# Replacing side chains on a minibinder against AlkB

The surface our binder covers is mostly helical: a patch of aliphatic side chains bordered by polar and charged ones, with a glycine-rich loop trailing off one end. It belongs to the target, the alkylated DNA repair dioxygenase AlkB, of which this sequence may be a single domain.

Target: MTERFVSRHDEPLTSNDLEICQRALDGILARLKVGKDTEEAQRAAAIIIELYRQGVHQDKQLVELAAVARGVGNPD

The starting design is a helical minibinder of 89 residues: SEKTEKKRREEYMKRVEKFLRSMKDGVEDEEEYKKLARILLIVAKFIEDPELALIFIKIALEILRELDPDSEEIKEFEELYEELKKELQ

Nothing here is measured in a lab; the structures are predictions, and each effect is judged from the computed interface. Every step makes replacements in the working design, meaning the best binder so far, and is compared with it.

## Step 1: Y12F

The binder's Y12, on helix 1, rests against G73 in the target's loop. Modeling suggests that with Y12F the binder loses much of its affinity. No reliable bound arrangement emerges. Only the hydroxyl is gone, so it probably matters, although the starting contacts show no hydrogen bond for it.

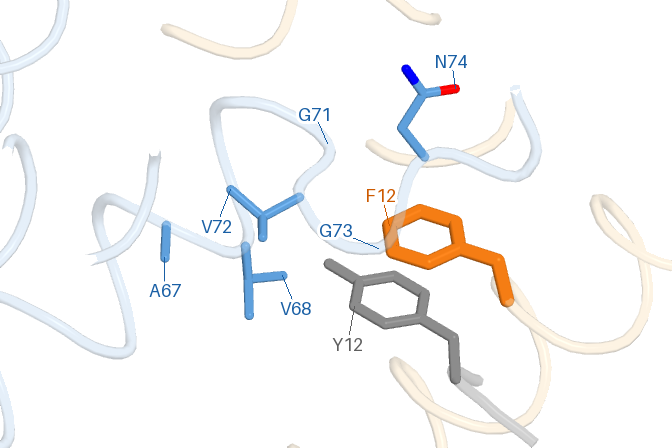
Y12F beside target V68 and G71 to N74, with the old side chain gray, the new one orange and target residues blue. Throughout, dashed lines are the polar contacts of just the one model drawn; a bond that most other predictions lack is treated as absent in the text.

## Step 2: R15Y

The binder's R15, also on helix 1, has no consistent partner on the target. Set against the working design, R15Y is predicted to be weaker. The tyrosine hydrogen-bonds to target E64, but the binder shifts, and the new bond may not make up for that repositioning.

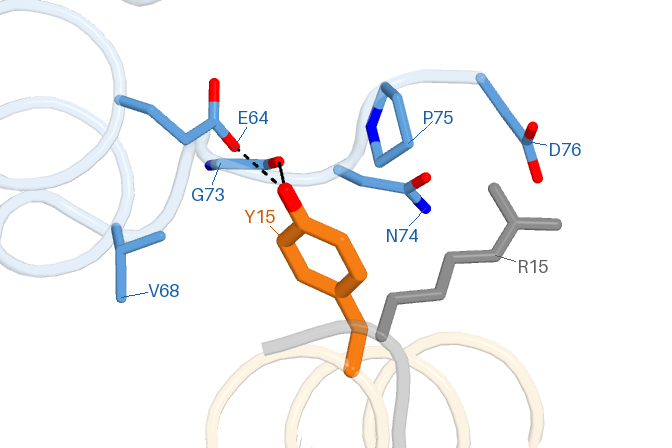
R15Y with target E64, V68 and G73 to D76.

## Step 3: I39F and F46L

On binder helix 2, I39 lies against target V56 and F46 against target I47. Were the binder to take on I39F and F46L, the expected result would be a large loss of binding. The model cannot place this variant with confidence. Crowding at 39 or lost aromatic surface at 46 could each be responsible.

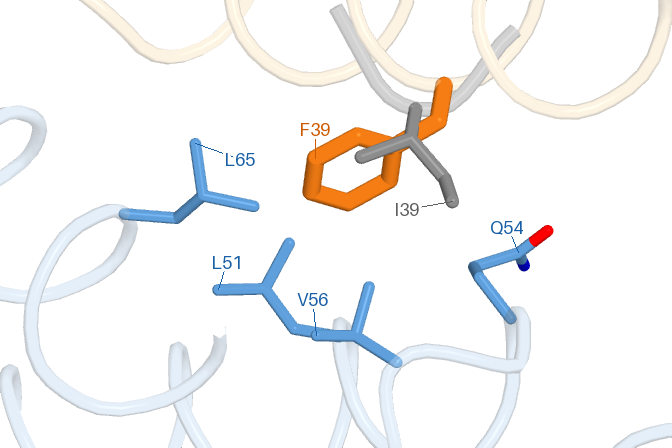
I39F, overlaid on the earlier pose, with target L51, Q54, V56 and L65.

## Step 4: Y12L

Y12L puts a branched aliphatic side chain where the binder's tyrosine meets target G73. With it, predicted binding weakens sharply, and the docking becomes uncertain. Like phenylalanine, leucine is hydrophobic with no polar tip, so hydrophobicity alone seems insufficient here.

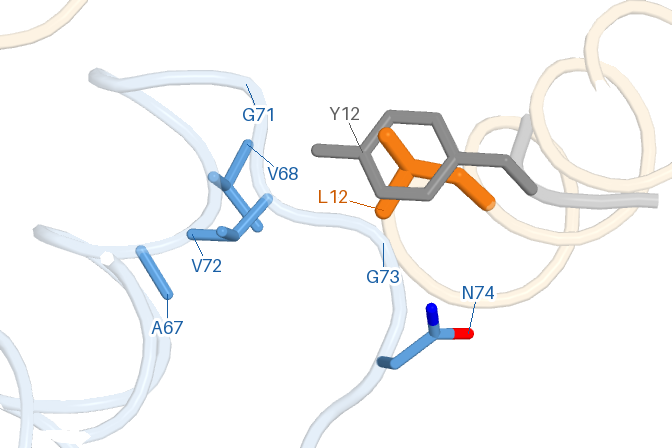
Y12L with target A67, V68 and G71 to N74.

## Step 5: M23G

The binder's M23, on helix 1, lies across target Q61 and L65. Our model estimates that M23G greatly diminishes binding, and it finds no dependable pose. Glycine removes the whole side chain and favors helices poorly, so both packing and local structure may suffer.

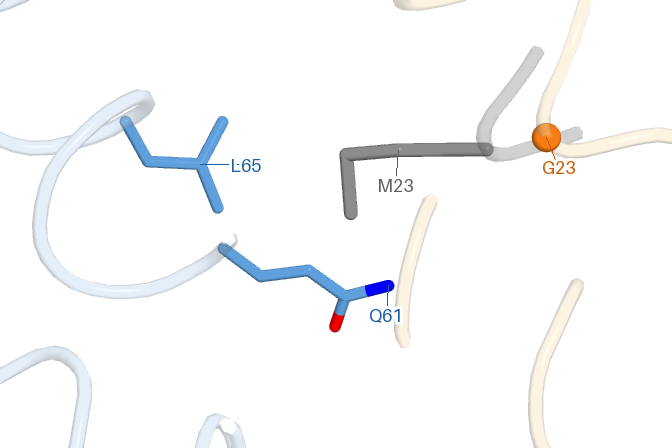
M23G, overlaid on the earlier pose, with target Q61 and L65.

## Step 6: I47V

The binder's I47, in the loop after helix 2, only grazes target V68 and A69. Modeling suggests that I47V costs the binder affinity. Yet the valine settles against target A69, and binder E48 gains salt bridges to target R43 and R70. These contacts do not explain the loss, and they caution against judging a design by its new interactions alone.

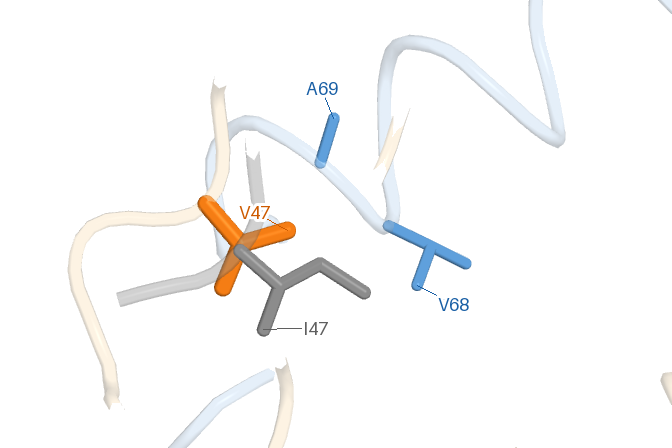
I47V with target V68 and A69.

## Step 7: R15V

R15V puts a short, β-branched residue in place of the binder's arginine, which has no stable target contact. Compared with the working design, it is computed to be far weaker, with no trustworthy placement. The contacts offer no reason, though arginine's reach, charge or better helix propensity could all contribute.

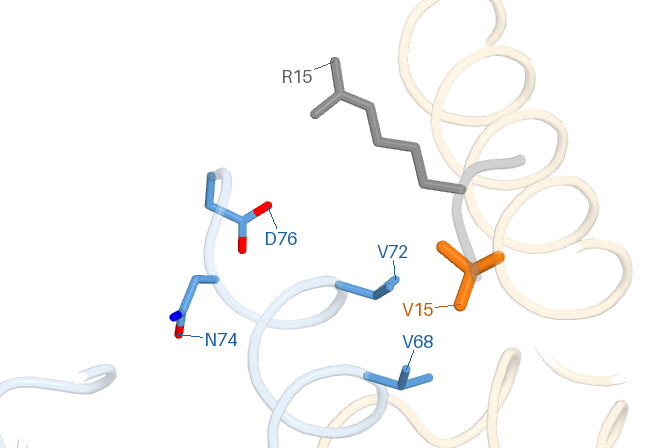
R15V with target V68, V72, N74 and D76.

## Step 8: Y12N and I47Q

This pair introduces amides at binder Y12, which touches target G73, and binder I47, which brushes target V68 and A69. Were the binder to carry both, the predicted result would be a severe loss of binding. No convincing complex forms in the model, and this step alone cannot apportion the blame.

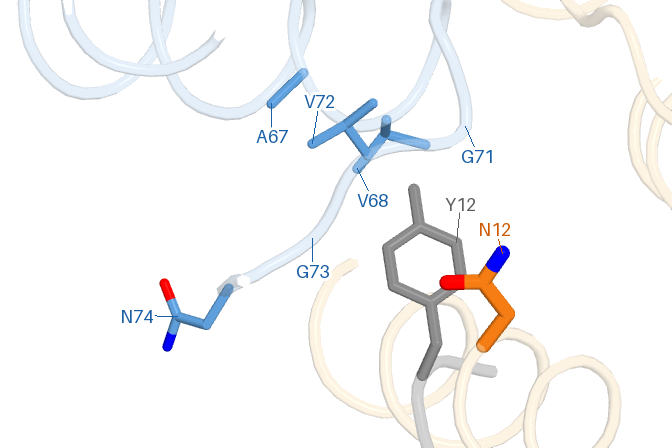
Y12N with target A67, V68 and G71 to N74.

## Step 9: R8E and R15W

Neither R8 nor R15, both on binder helix 1, holds a steady contact with the target. When R8E and R15W are applied, binding is expected to weaken.

E8 finds no lasting partner, while W15 lies against target V68, G73, N74 and P75. The binder shifts, and its Y12 now touches target G71 and hydrogen-bonds to the backbone of target V68 and G73. Meanwhile binder M23 loses target Q61, binder V43 loses target A69, and binder L52 loses target V68. Grip on the loop seems to come at the expense of the helical patch, though neither replacement is isolated.

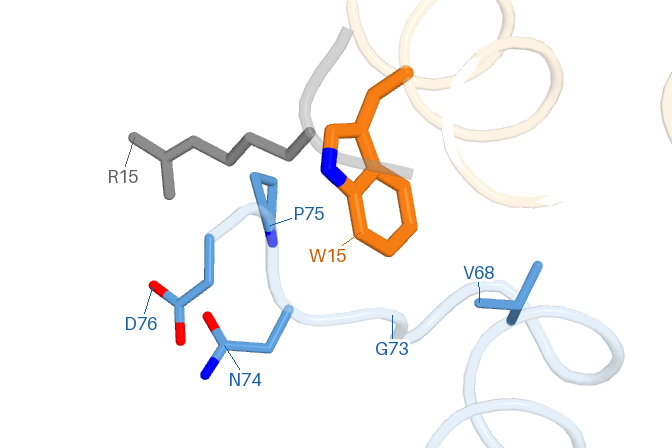
R15W with target V68 and G73 to D76.

## Step 10: Y12N

Here Y12N comes alone, replacing the binder ring that rests on target G73. Our model estimates that it drastically reduces binding, leaving the pose unresolved. It is therefore enough to account for step 8. Asparagine can hydrogen-bond but is short, which suggests that this position needs reach as well as polarity.

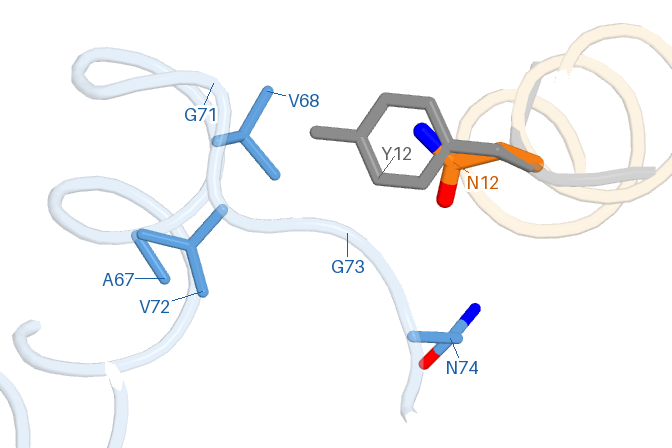
Y12N, overlaid on the earlier pose, with target A67, V68 and G71 to N74.

## Step 11: M23Q and I39V

Binder M23 covers target Q61 and L65, and binder I39 meets target V56. Modeling suggests that with M23Q and I39V the binder gives up much of its affinity. No credible docking remains. One replacement adds polarity and the other removes a carbon, so either or both could loosen the hydrophobic packing.

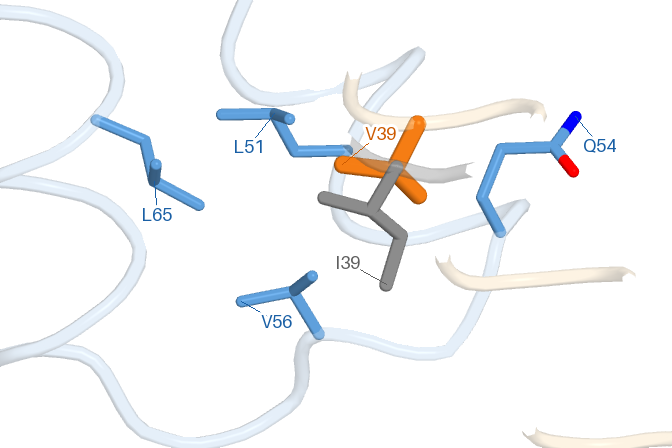
I39V with target L51, Q54, V56 and L65.

## Step 12: V16F

The binder's V16, on helix 1, sits against target V68. Relative to the working design, V16F is predicted to be much weaker, and the model cannot settle on a position for it. Two valines meeting probably leave too little room for a phenyl ring.

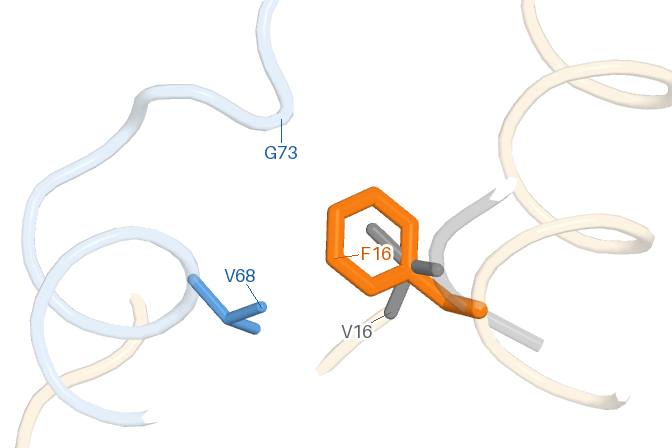
V16F with target V68 and G73.

## Step 13: G26D and F46Y

Binder G26 sits in the loop after helix 1 with no regular target contact, and binder F46 leans on target I47. Were the binder to take on G26D and F46Y, the predicted result would be improved binding. This variant becomes the working design.

D26 still has no steady partner. Y46 keeps target I47, adds packing against target E50 and A69, and hydrogen-bonds to E50, which binder I42 now touches too. Tyrosine plausibly suits this border, with its ring on hydrophobic surface and its hydroxyl at a carboxylate. Still, the replacements come together, and D26 could help through the loop's shape.

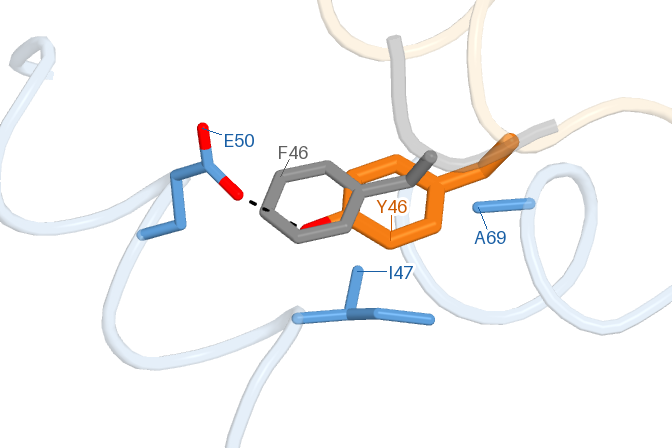
F46Y with target I47, E50 and A69.

## Step 14: Y12F

In the new working design, binder Y12 lies along target G73, N74 and P75. When Y12F is applied, binding is expected to fall steeply. Again no reliable pose appears, so the apparent need for the hydroxyl survives the changes elsewhere.

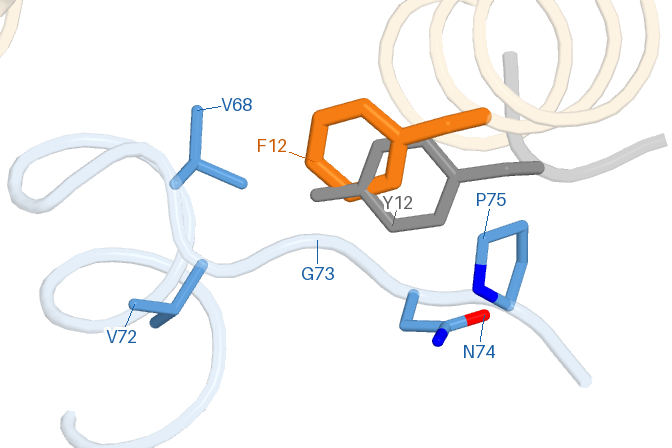
Y12F with target V68 and V72 to P75.

## Step 15: K24A

The binder's K24, in the loop after helix 1, makes no sustained contact with the target. Our model estimates that K24A leaves binding about the same. Alanine does not engage the target either, so this lysine probably contributes little. The working design keeps K24.

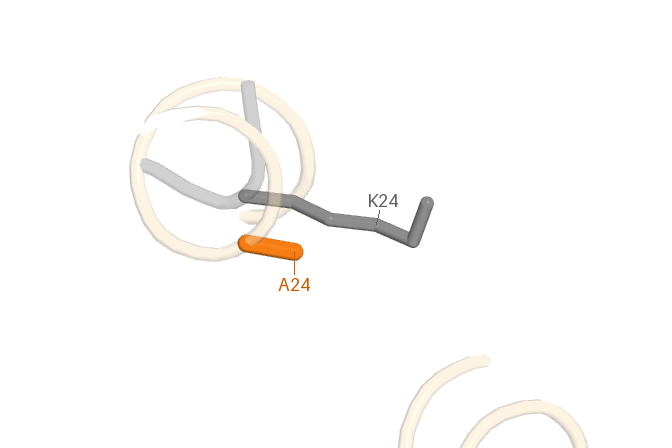
K24A, with no target residue near enough to be drawn.

## Step 16: Y12F and L41K

Binder Y12 contacts target G73, N74 and P75, whereas L41, on binder helix 2, has no settled target partner. Modeling suggests that with Y12F and L41K the binder loses a great deal of affinity, and its placement is uncertain. Y12F does this by itself, so we learn only that L41K does not rescue it.

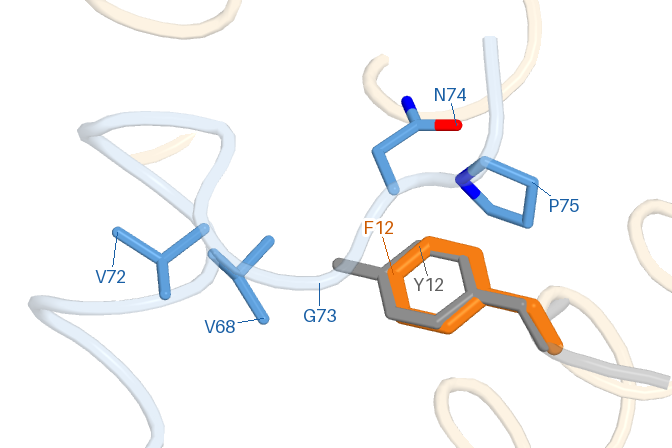
Y12F, overlaid on the earlier pose, with target V68 and V72 to P75.

## Step 17: F19V

The binder's F19, on helix 1, presses against target Q61, E64 and L65. Against the working design, F19V is predicted to be stronger, and it is carried forward.

Valine keeps the same partners, but the binder shifts. Its Y12 leaves target G73, N74 and P75, lies against target V68 and G71, and hydrogen-bonds to the G71 backbone. The smaller side chain probably lets helix 1 seat more favorably, with effects felt two turns away.

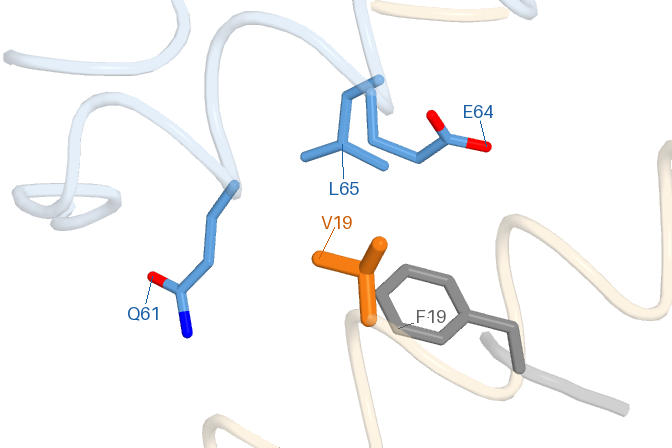
F19V with target Q61, E64 and L65, the old binder overlaid on the new pose.

## Step 18: R15Y

By now binder R15 forms a salt bridge with target E64, lies against target V68 and N74, and hydrogen-bonds to N74 and the backbone of target V72. It also sits near the like charge of target R31. Were the binder to take on R15Y, the computed result would be a large loss of binding. No dependable pose survives. Tyrosine cannot reproduce the salt bridge or arginine's spread of hydrogen-bond donors, which may be why it costs more here than in step 2.

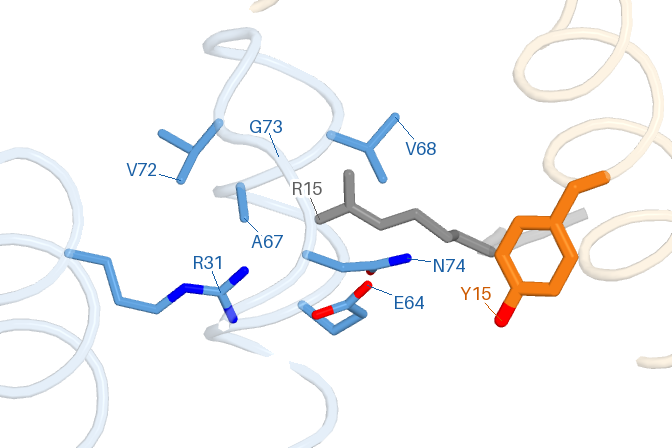
R15Y, overlaid on the earlier pose, with target R31, E64, V68 and V72 to N74.

## What the target asks of a binder

The best design carries F19V, G26D and F46Y. It is predicted to bind far better than the start, with a confidently modeled interface.

Final design: SEKTEKKRREEYMKRVEKVLRSMKDDVEDEEEYKKLARILLIVAKYIEDPELALIFIKIALEILRELDPDSEEIKEFEELYEELKKELQ

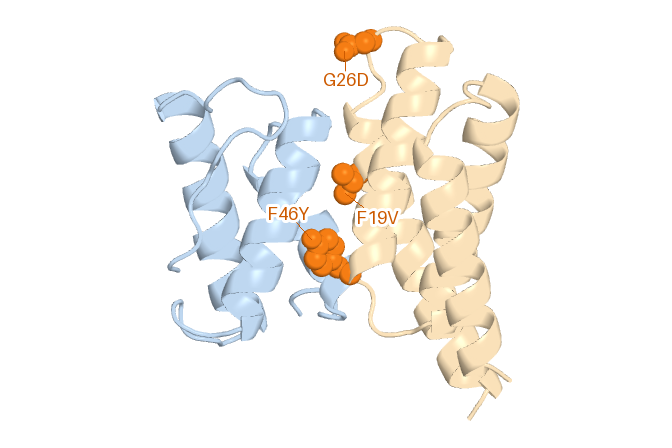
The final complex, with the target pale blue, the binder pale orange and the side chains that differ from the start as orange spheres.

At the target's glycine-rich loop, the predictions favor long side chains with polar tips: tyrosine at binder position 12, reaching the target's G71 backbone, and arginine at 15, linking target E64 to the loop.

Over the helical patch they favor closely fitted aliphatic residues. Binder V16 and V19 cover target L65 and V68 between them, binder M23 and I39 meet target V56, and binder I47 touches target A69. Binder I42 and V43 extend this packing to target L51 and L65, although neither is varied here.

At the polar edge, the modeled interface has binder Y46 spanning target I47 and E50, with the caveat that its benefit is never separated from G26D. Salt bridges from binder K45 to target E50 and binder E48 to target R70 complete that rim.

The predictions argue against losing the hydroxyl at binder position 12 or the arginine at 15, putting phenylalanine at 16 or 19, stripping the side chain from 23, and shortening 47. They also discourage trading packing on the helical patch for extra contacts on the loop.